# Designing a minibinder for a plant leucine-rich repeat protein

The target was a leucine-rich repeat-containing N-terminal plant-type domain-containing protein from Pentapetalae, or possibly one domain of it.

Target sequence: MWNNISGEIPVEIGNITSLELIFLSGNELTGAVPEQLGFLPNLRIMQIDDNKLSGPIPLSFANLNKTKHFHMNNNSLSGQIPAELSKLPNLIHLLLDNNNFSGILPPELSKTPNLTILYAFLFCPMCIVT

Starting binder sequence: MYFKTLEDAIRYSNEVAAEYAPGKHMRVAIERVEDEDDGEPLYDVQLEIYNDNGELVEIIYAPPR

Predicted structure:
């Protein structure tokens, strides 16, 4: 069931070290994704898709060694997809489509050992036409 | 379309973005599946190209060899 939760994701969520599941899909959340979510040592599932989140994927997310599912699709995330996500040993699903990412898929993602689903939405303004 | 490695699937997707869809948005969907003949992984790639109005204008489909 979707809720009309609004505002920003509080940085204090990173203090809840026992947290295993984040399920905030289909809300009205705004602002940046807090880097503090990358400090959650037991996080297995991050579903923050279908919101109004903006800014980059935090590099701290490369610390999420237990996380299997990153659902971040359908937001306004920007910048480049971090190559450091390739180091995540348990990552299975990486859903990043319907955002504002630029550039290409980091080639390093080919080294993600368990990746089975990769969705992205890319814009490459520097591509050569001729 | 199917690739035997994730590396080839990503490389192909990036080549299409650079050569075929400059200045456009491209949706990439890569899914690992099992080859029915030998059980080894295959990577199924679907590429969708969108115009400036956000409308889907092309699906890039190459049959596997």
């Amino acid at each position: 069931m979707w809720n009309n939760i609004s505002g920003e994701i509080p940085v204090e969520i990173g203090n809840i070290t026992s947290l295993e599941l984040i399920f905030l899909s289909g809300n009205e959340l705004t602002g940046a994704v807090p880097e503090q979510l990358g400090f959650l040592p037991n996080l297995r599932i991050m579903q923050i898709d279908d919101n109004k989140l903006s800014g980059p994927i935090p590099l701290s997310f490369a610390n999420l060694n237990k996380t299997k599912h990153f659902h971040m699709n359908n937001n306004s995330l920007s910048g480049q997809i971090p190559a450091e996500l390739s180091k995540l040993p348990n990552l299975i699903h990486l859903l990043l489509d319907n955002n504002n990412f630029s550039g290409i898929l980091p080639p390093e993602l080919s080294k993600t050992p368990n990746l089975t689903i990769l969705y992205a939405f890319l814009f490459c303004p520097m591509c050569i036409v001729t | 379309m199917y690739f035997k490695t994730l590396e080839d699937a990503i490389r192909y997707s990036n080549e299409v973005a650079a050569e075929y869809a400059p200045g456009k948005h491209m949706r990439v969907a890569i899914e690992r599946v099992e080859d029915e003949d030998d059980g080894e992984p295959l990577y199924d790639v679907q590429l969708e190209i969108y115009n400036d109005n956000g409308e889907l204008v092309e699906i890039i489909y190459a049959p596997p060899r």

The site comprised a target strand, Ile117 to Leu122, a helical stretch around Leu109 and Ser110, and nearby loops. The binder's second strand paired with that strand through backbone hydrogen bonds, while its helix lay against target Leu105 and its neighbours. The binder had 65 residues, so all higher numbers below belong to the target.

All structures and outcomes were computed, and none was confirmed by experiment. Each variant was built on and compared with the baseline, the best binder so far.

## 1. Positions 22, 28, 29 and 43

With proline 22 to aspartate, valine 28 to threonine, alanine 29 to valine and tyrosine 43 to phenylalanine, affinity was predicted to fall. Thr28 kept the backbone bond to target Ala120 and reached Leu105, which binder Ile10 stopped touching. Position 29 stayed against Tyr119, and the other two were peripheral. A polar hydroxyl near Leu105 may have been unfavorable.

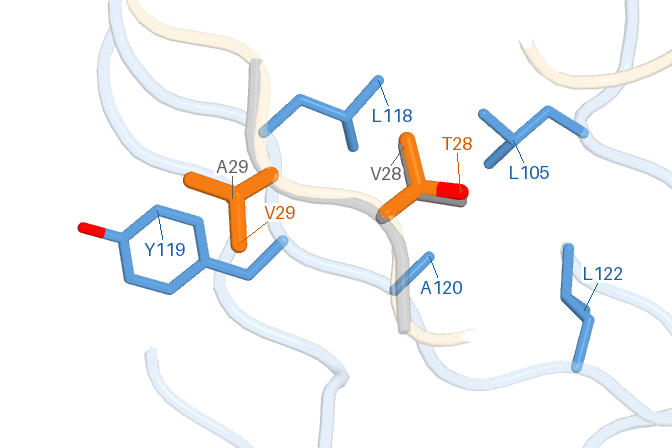
Valine 28 to threonine and alanine 29 to valine, with old side chains gray, new ones orange, and target residues including Leu105, Tyr119 and Ala120 blue. The close-ups each come from a single predicted structure, whose polar contacts are dashed; the text goes by what most predictions agree on, which may be fewer bonds.

## 2. Positions 14, 24, 27 and 50

The variant with asparagine 14 to alanine, lysine 24 to phenylalanine, arginine 27 to valine and tyrosine 50 to leucine lost much predicted affinity. No reliable pose emerged, leaving the cause uncertain. However, alanine could not reproduce Asn14's hydrogen bond to the target Leu105 backbone, nor valine Arg27's salt bridge to Asp97.

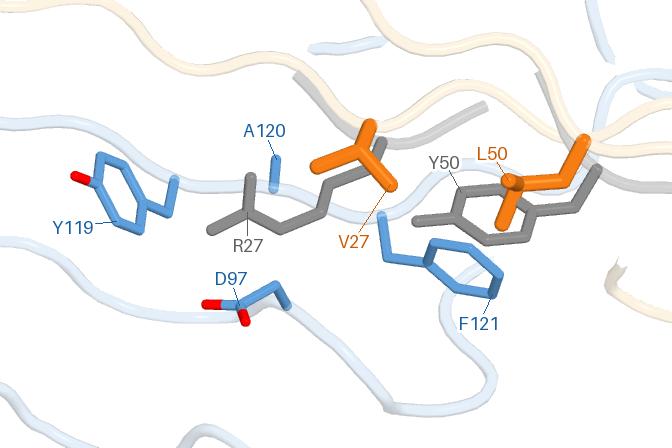
Arginine 27 to valine and tyrosine 50 to leucine, with target Asp97 and Phe121.

## 3. Positions 27 and 31

In silico, arginine 27 to leucine with glutamate 31 to tyrosine lowered affinity. Leu27 still touched target Phe121 but had no charge to pair with Asp97. Tyr31 kept a hydrogen bond to Tyr119 and added contact with Ile117, making the missing salt bridge a plausible cause.

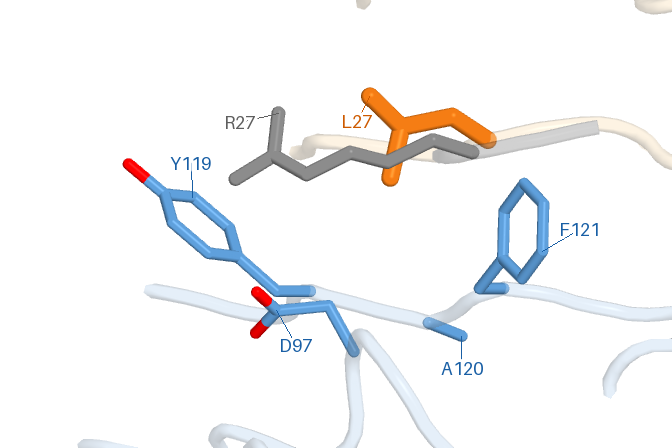
Arginine 27 to leucine, with target Asp97 and Phe121.

## 4. Positions 6, 7, 27 and 30

When the binder carried leucine 6 to isoleucine, glutamate 7 to leucine, arginine 27 to valine and isoleucine 30 to methionine, computed affinity fell sharply. The original residues had contacted target Ser110, Leu115, Asp97, Phe121 and Leu118. The edited binder could not be placed reliably, perhaps because several parts of the interface changed together.

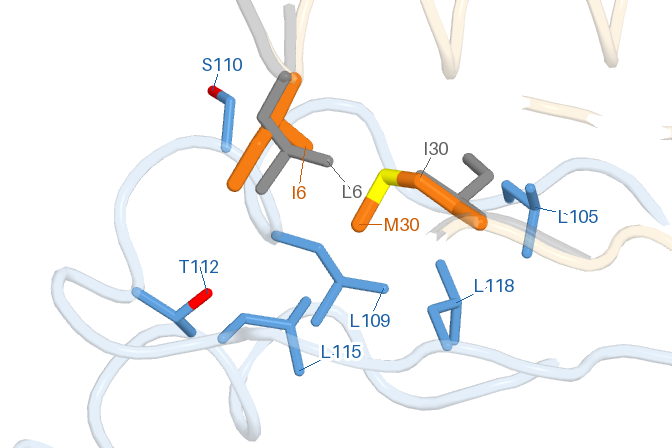
Isoleucine 30 to methionine and leucine 6 to isoleucine, with target Ser110, Leu115 and Leu118.

## 5. Positions 10 and 32

The variant with isoleucine 10 to tryptophan and arginine 32 to threonine was predicted to lose affinity. Ile10 had rested against target Leu105, Leu109 and Ser110. Tryptophan also reached Leu115 and Leu118 and hydrogen-bonded to the target backbone, while Thr32 added a bond to Thr116. Yet binder Leu6 lost contact with Leu115, suggesting that the large ring crowded its neighbour.

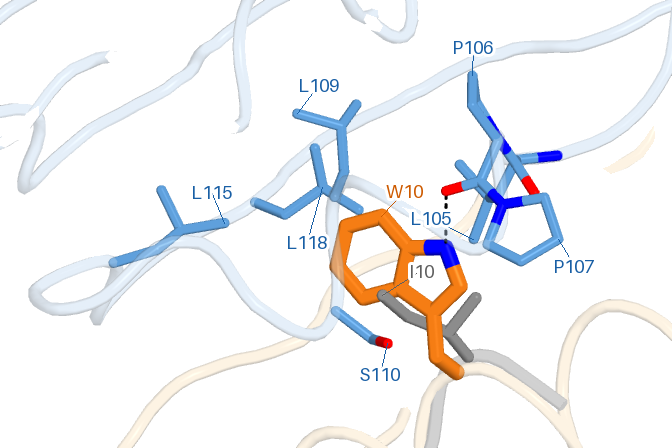
Isoleucine 10 to tryptophan, with target Leu105, Leu109 and Leu115.

## 6. Positions 10 and 24

In the model, isoleucine 10 to tryptophan with lysine 24 to methionine lowered affinity greatly. Trp10 again spread across the target's leucines, Met24 formed a backbone bond with Cys124, and binder Val28 reached Leu122. These added contacts did not explain the loss, though both tryptophan variants hinted at a size limit at position 10.

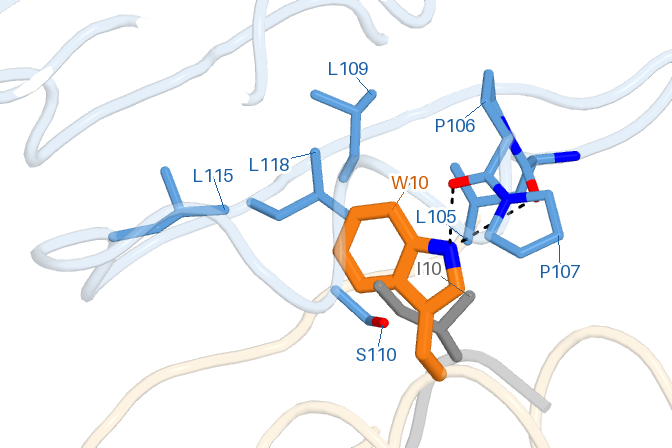
Isoleucine 10 to tryptophan, with target Leu105, Pro106 and Leu118.

## 7. Positions 24 and 28

With lysine 24 to arginine and valine 28 to glutamine, predicted affinity held about steady. Arg24 gained a backbone bond to target Cys124. Gln28 kept its backbone bond to Ala120 and lay against Leu105, Ala120 and Leu122. The cost of shielding a polar amide from water may have offset the extra packing, and the starting design remained the baseline.

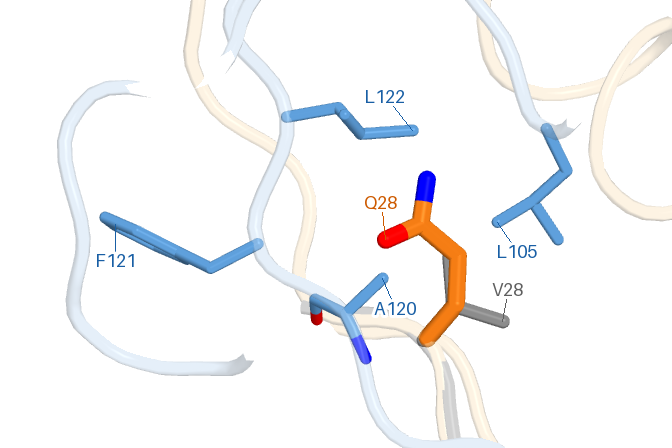
Valine 28 to glutamine, with target Leu105, Ala120 and Leu122.

## 8. Position 17

The alanine 17 to methionine variant gained predicted affinity and became the baseline. Alanine had made no lasting target contact from its place on the helix, whereas methionine reached Leu122, Cys124 and Cys127. Its long, flexible, nonpolar side chain probably filled a hydrophobic gap. Because this edit came alone, the gain could be assigned to it.

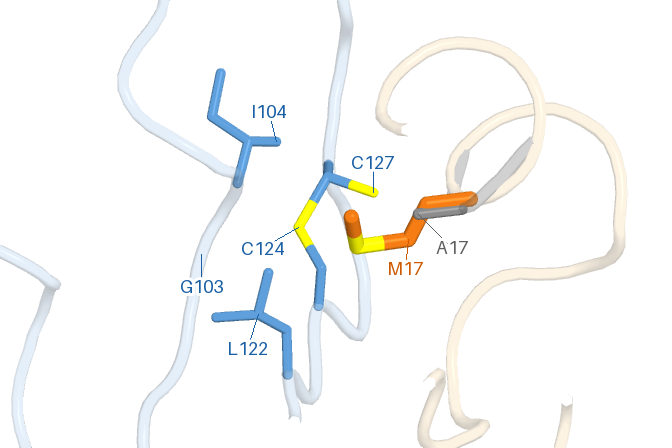
Alanine 17 to methionine, with target Leu122, Cys124 and Cys127.

## 9. Positions 23 and 27

In silico, glycine 23 to asparagine with arginine 27 to isoleucine lowered affinity sharply. Asn23, in a loop, gained contact with target Pro125. Ile27 stayed against Phe121, but the Asp97 salt bridge disappeared and binder Tyr50 lost contact with Phe121. Those losses probably mattered, although replacing a flexible glycine may also have strained the loop.

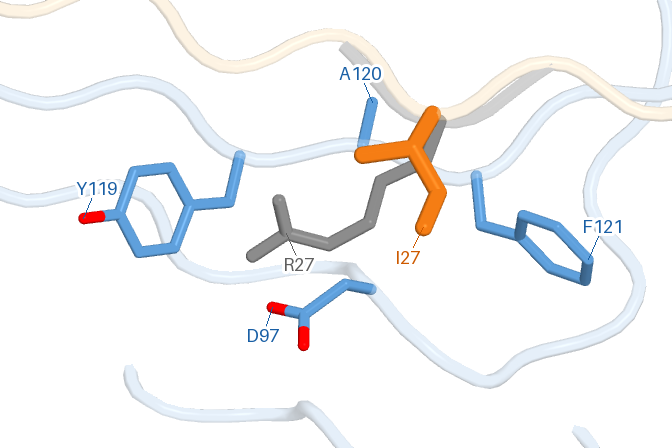
Arginine 27 to isoleucine, with target Asp97 and Phe121.

## 10. Positions 34 and 61

When the binder carried glutamate 34 to isoleucine and tyrosine 61 to aspartate, computed affinity rose, and both edits entered the baseline. Neither strand position 34 nor loop position 61 touched the target consistently, before or after, so the contacts offered no explanation.

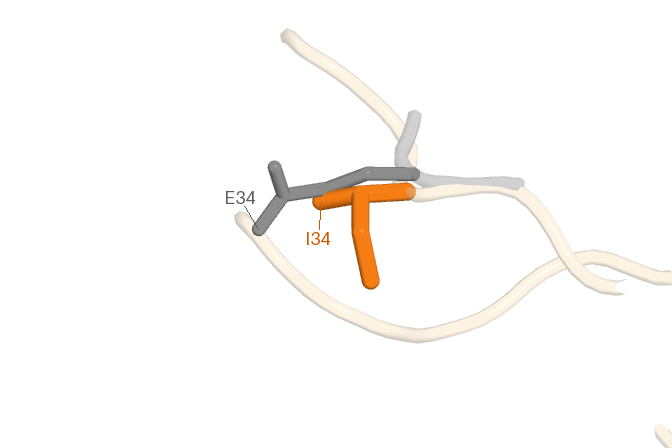
Glutamate 34 to isoleucine, with no target residue close enough to draw.

## 11. Positions 1, 10, 22 and 27

The variant with methionine 1 to glutamate, isoleucine 10 to leucine, proline 22 to lysine and arginine 27 to lysine was predicted to lose affinity. Leu10 added contact with target Pro107, while binder Glu7 lost Ser110. Despite its positive charge, Lys27 did not bridge to Asp97, suggesting that the pairing depended on arginine's reach or broad guanidinium group.

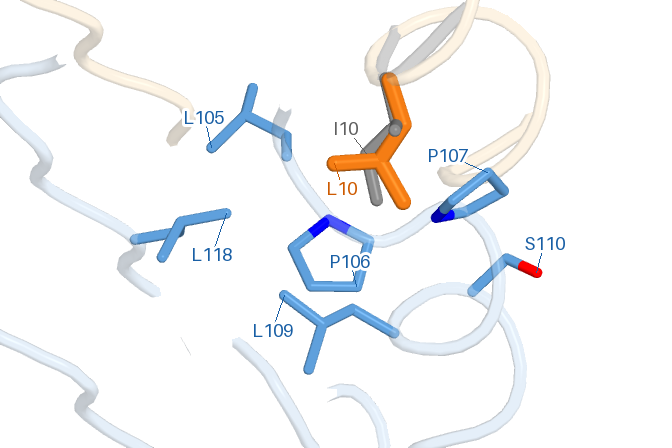
Isoleucine 10 to leucine, with target Leu105, Pro107 and Ser110.

## 12. Positions 14, 24, 32 and 50

In the model, asparagine 14 to serine, lysine 24 to arginine, arginine 32 to glutamine and tyrosine 50 to tryptophan lowered affinity. Ser14 lost asparagine's close fit against target Ile104 and Leu105 and its hydrogen bond, and binder Val28 lost the Leu105 contact it had in this baseline. The other edited positions kept their contacts, so serine may have been too short.

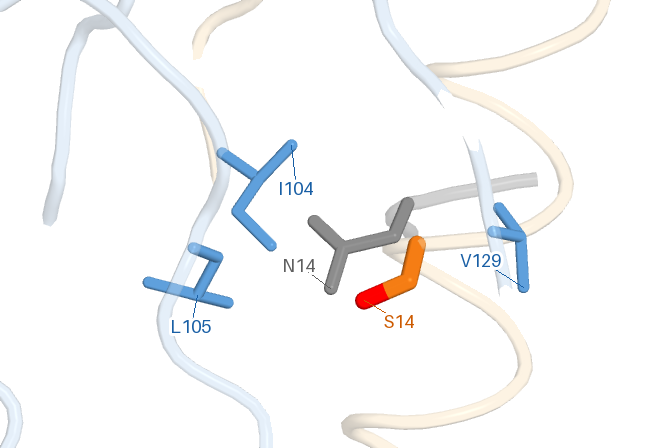
Asparagine 14 to serine, with target Ile104, Leu105 and Val129.

## 13. Positions 31 and 32

With glutamate 31 to methionine and arginine 32 to tyrosine, affinity was expected to fall. Tyr32 preserved the contacts with target Thr116. Met31 still lay against Tyr119 but no longer hydrogen-bonded to it, a plausible cost since a carboxylate accepts hydrogen bonds much better than sulfur.

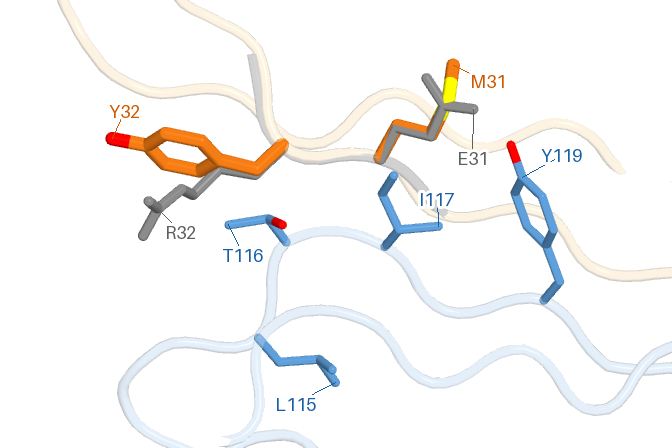
Glutamate 31 to methionine and arginine 32 to tyrosine, with target Thr116 and Tyr119.

## 14. Positions 17 and 57

The variant with methionine 17 to alanine and valine 57 to leucine lost predicted affinity. Met17 had covered target Ile104, Leu122, Cys124 and Cys127, whereas alanine only grazed Cys127. Binder Glu15 gained contact with Val129, and position 57 stayed off the interface. The reversal supported the earlier evidence for methionine.

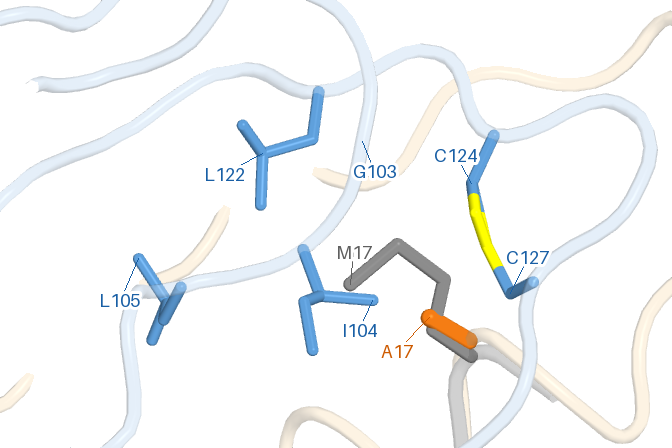
Methionine 17 to alanine, with target Ile104, Leu122, Cys124 and Cys127.

## 15. Positions 6, 7, 24 and 29

In silico, leucine 6 to glutamine, glutamate 7 to glutamine, lysine 24 to serine and alanine 29 to leucine lowered affinity. Gln6 lost leucine's hydrophobic contact with target Leu115, and Gln7 only brushed Ser110. Contacts at positions 24 and 29 were unchanged, which pointed to looser packing at the start of the helix.

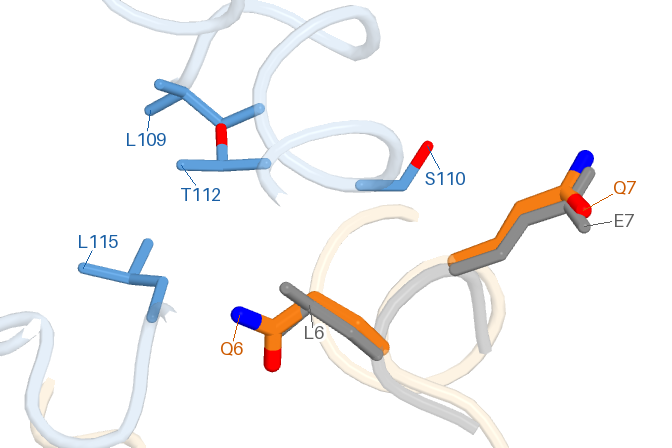
Leucine 6 to glutamine and glutamate 7 to glutamine, with target Ser110 and Leu115.

## 16. Positions 7, 17, 18 and 27

When the binder carried glutamate 7 to arginine, methionine 17 to aspartate, alanine 18 to asparagine and arginine 27 to leucine, computed affinity fell steeply. Arg7 scarcely met target Ser110, position 18 shifted from Val129 to Cys127, and the Asp97 salt bridge vanished. Short, charged Asp17 only skimmed the nonpolar patch that methionine had covered. Several of these changes probably contributed.

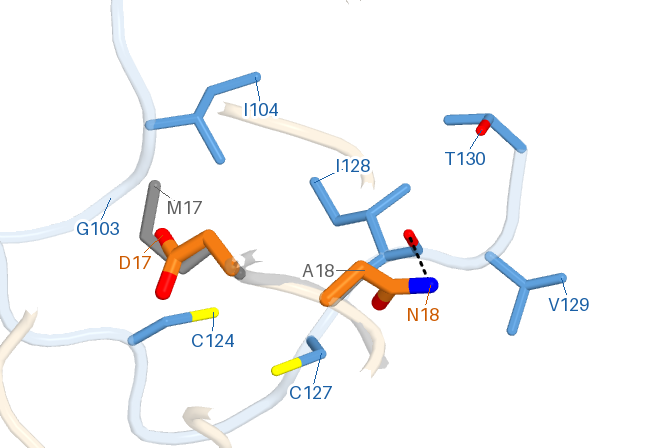
Methionine 17 to aspartate and alanine 18 to asparagine, with target Ile104, Cys127 and Val129.

## 17. Position 22

The proline 22 to lysine variant was predicted to keep roughly the baseline's affinity and was not retained. Both side chains only grazed target Cys124 and Pro125, with lysine also brushing Cys127. This loop position seemed too peripheral for the edit to matter much.

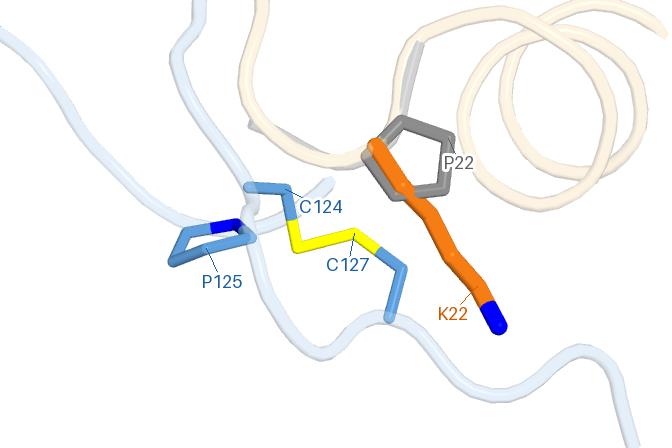
Proline 22 to lysine, with target Cys124, Pro125 and Cys127.

## 18. Positions 20, 22, 42 and 62

In the model, tyrosine 20 to aspartate, proline 22 to lysine, leucine 42 to isoleucine and alanine 62 to arginine raised affinity, and all four joined the baseline. Only Lys22 touched the target, faintly, so contacts did not explain the gain. Since that edit alone had been neutral, the benefit probably involved at least one of the others.

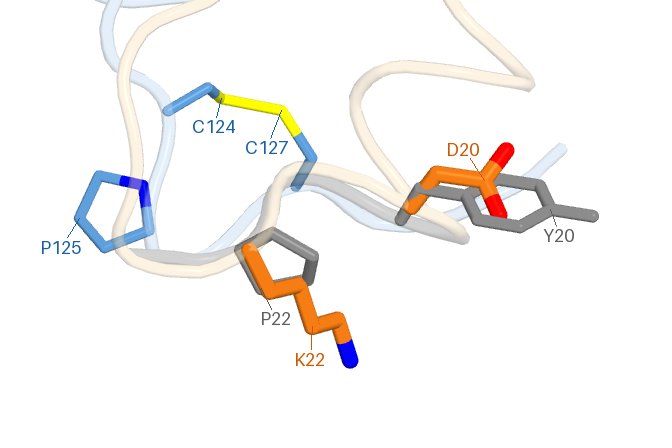
Proline 22 to lysine and tyrosine 20 to aspartate, with target Cys124, Pro125 and Cys127.

## 19. Positions 26 and 31

With methionine 26 to lysine and glutamate 31 to tyrosine, predicted affinity fell sharply. Lys26 kept the backbone bond to target Leu122, and Tyr31 kept the contacts with Tyr119. Elsewhere, binder Met17 lost Ile104 and Val28 lost Leu105. The new charge may have disturbed this hydrophobic packing, although Tyr31, present in two losing variants, could also have contributed.

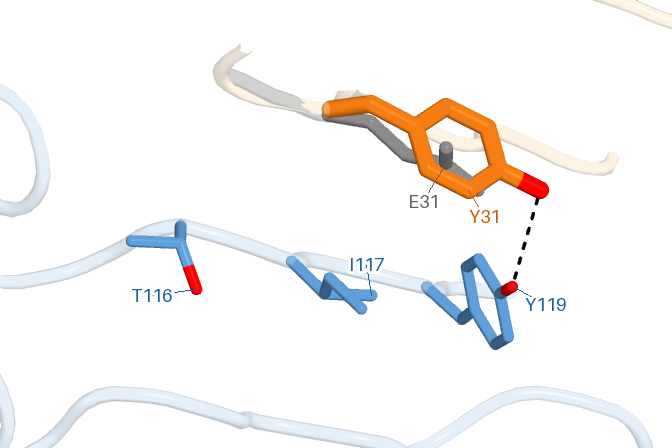
Glutamate 31 to tyrosine, with target Thr116, Ile117 and Tyr119.

## The final design

Variant 18 was the best overall, with a confidently modelled interface and a far better predicted result than the start. It carried alanine 17 to methionine, tyrosine 20 to aspartate, proline 22 to lysine, glutamate 34 to isoleucine, leucine 42 to isoleucine, tyrosine 61 to aspartate and alanine 62 to arginine.

Final sequence: MYFKTLEDAIRYSNEVMAEDAKGKHMRVAIERVIDEDDGEPIYDVQLEIYNDNGELVEIIDRPPR

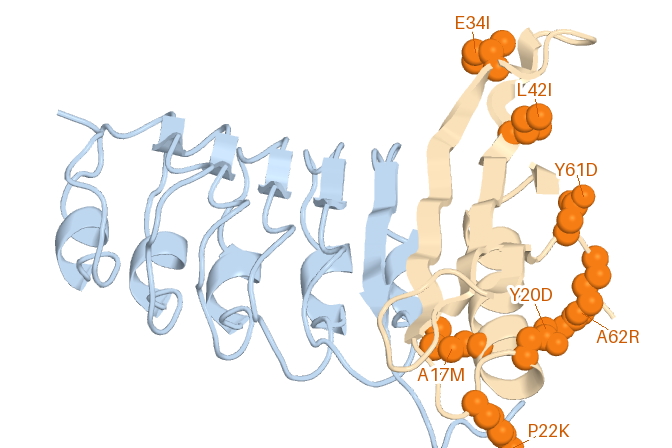
The final complex, with the target pale blue, the binder pale orange and side chains differing from the start as orange spheres.

## What this target wants from a binder

The predictions favored a binder strand whose backbone at positions 26, 28, 30 and 32 paired with target Leu122, Ala120, Leu118 and Thr116. Along it, they favored arginine at 27 for Asp97, a hydrogen-bonding glutamate at 31 for Tyr119, and nonpolar methionine at 26. The rings of binder His25 and Tyr50 stayed against Phe121.

On the helix, they favored medium-sized aliphatic residues at 6 and 10, glutamate at 7 beside target Ser110, asparagine at 14 for the Leu105 backbone, and a long hydrophobic side chain at 17. Only the Met17 preference rested on an isolated edit, and the others were inferred from combinations.

The predictions argued against replacing Arg27, even with lysine, since every variant that did so fared worse. They also cautioned against tryptophan at 10, shorter side chains at 14 or 17, and polar or charged residues at 6, 17 or 26. Extra contacts alone did not ensure better predicted affinity, while some groups of edits away from the interface improved it.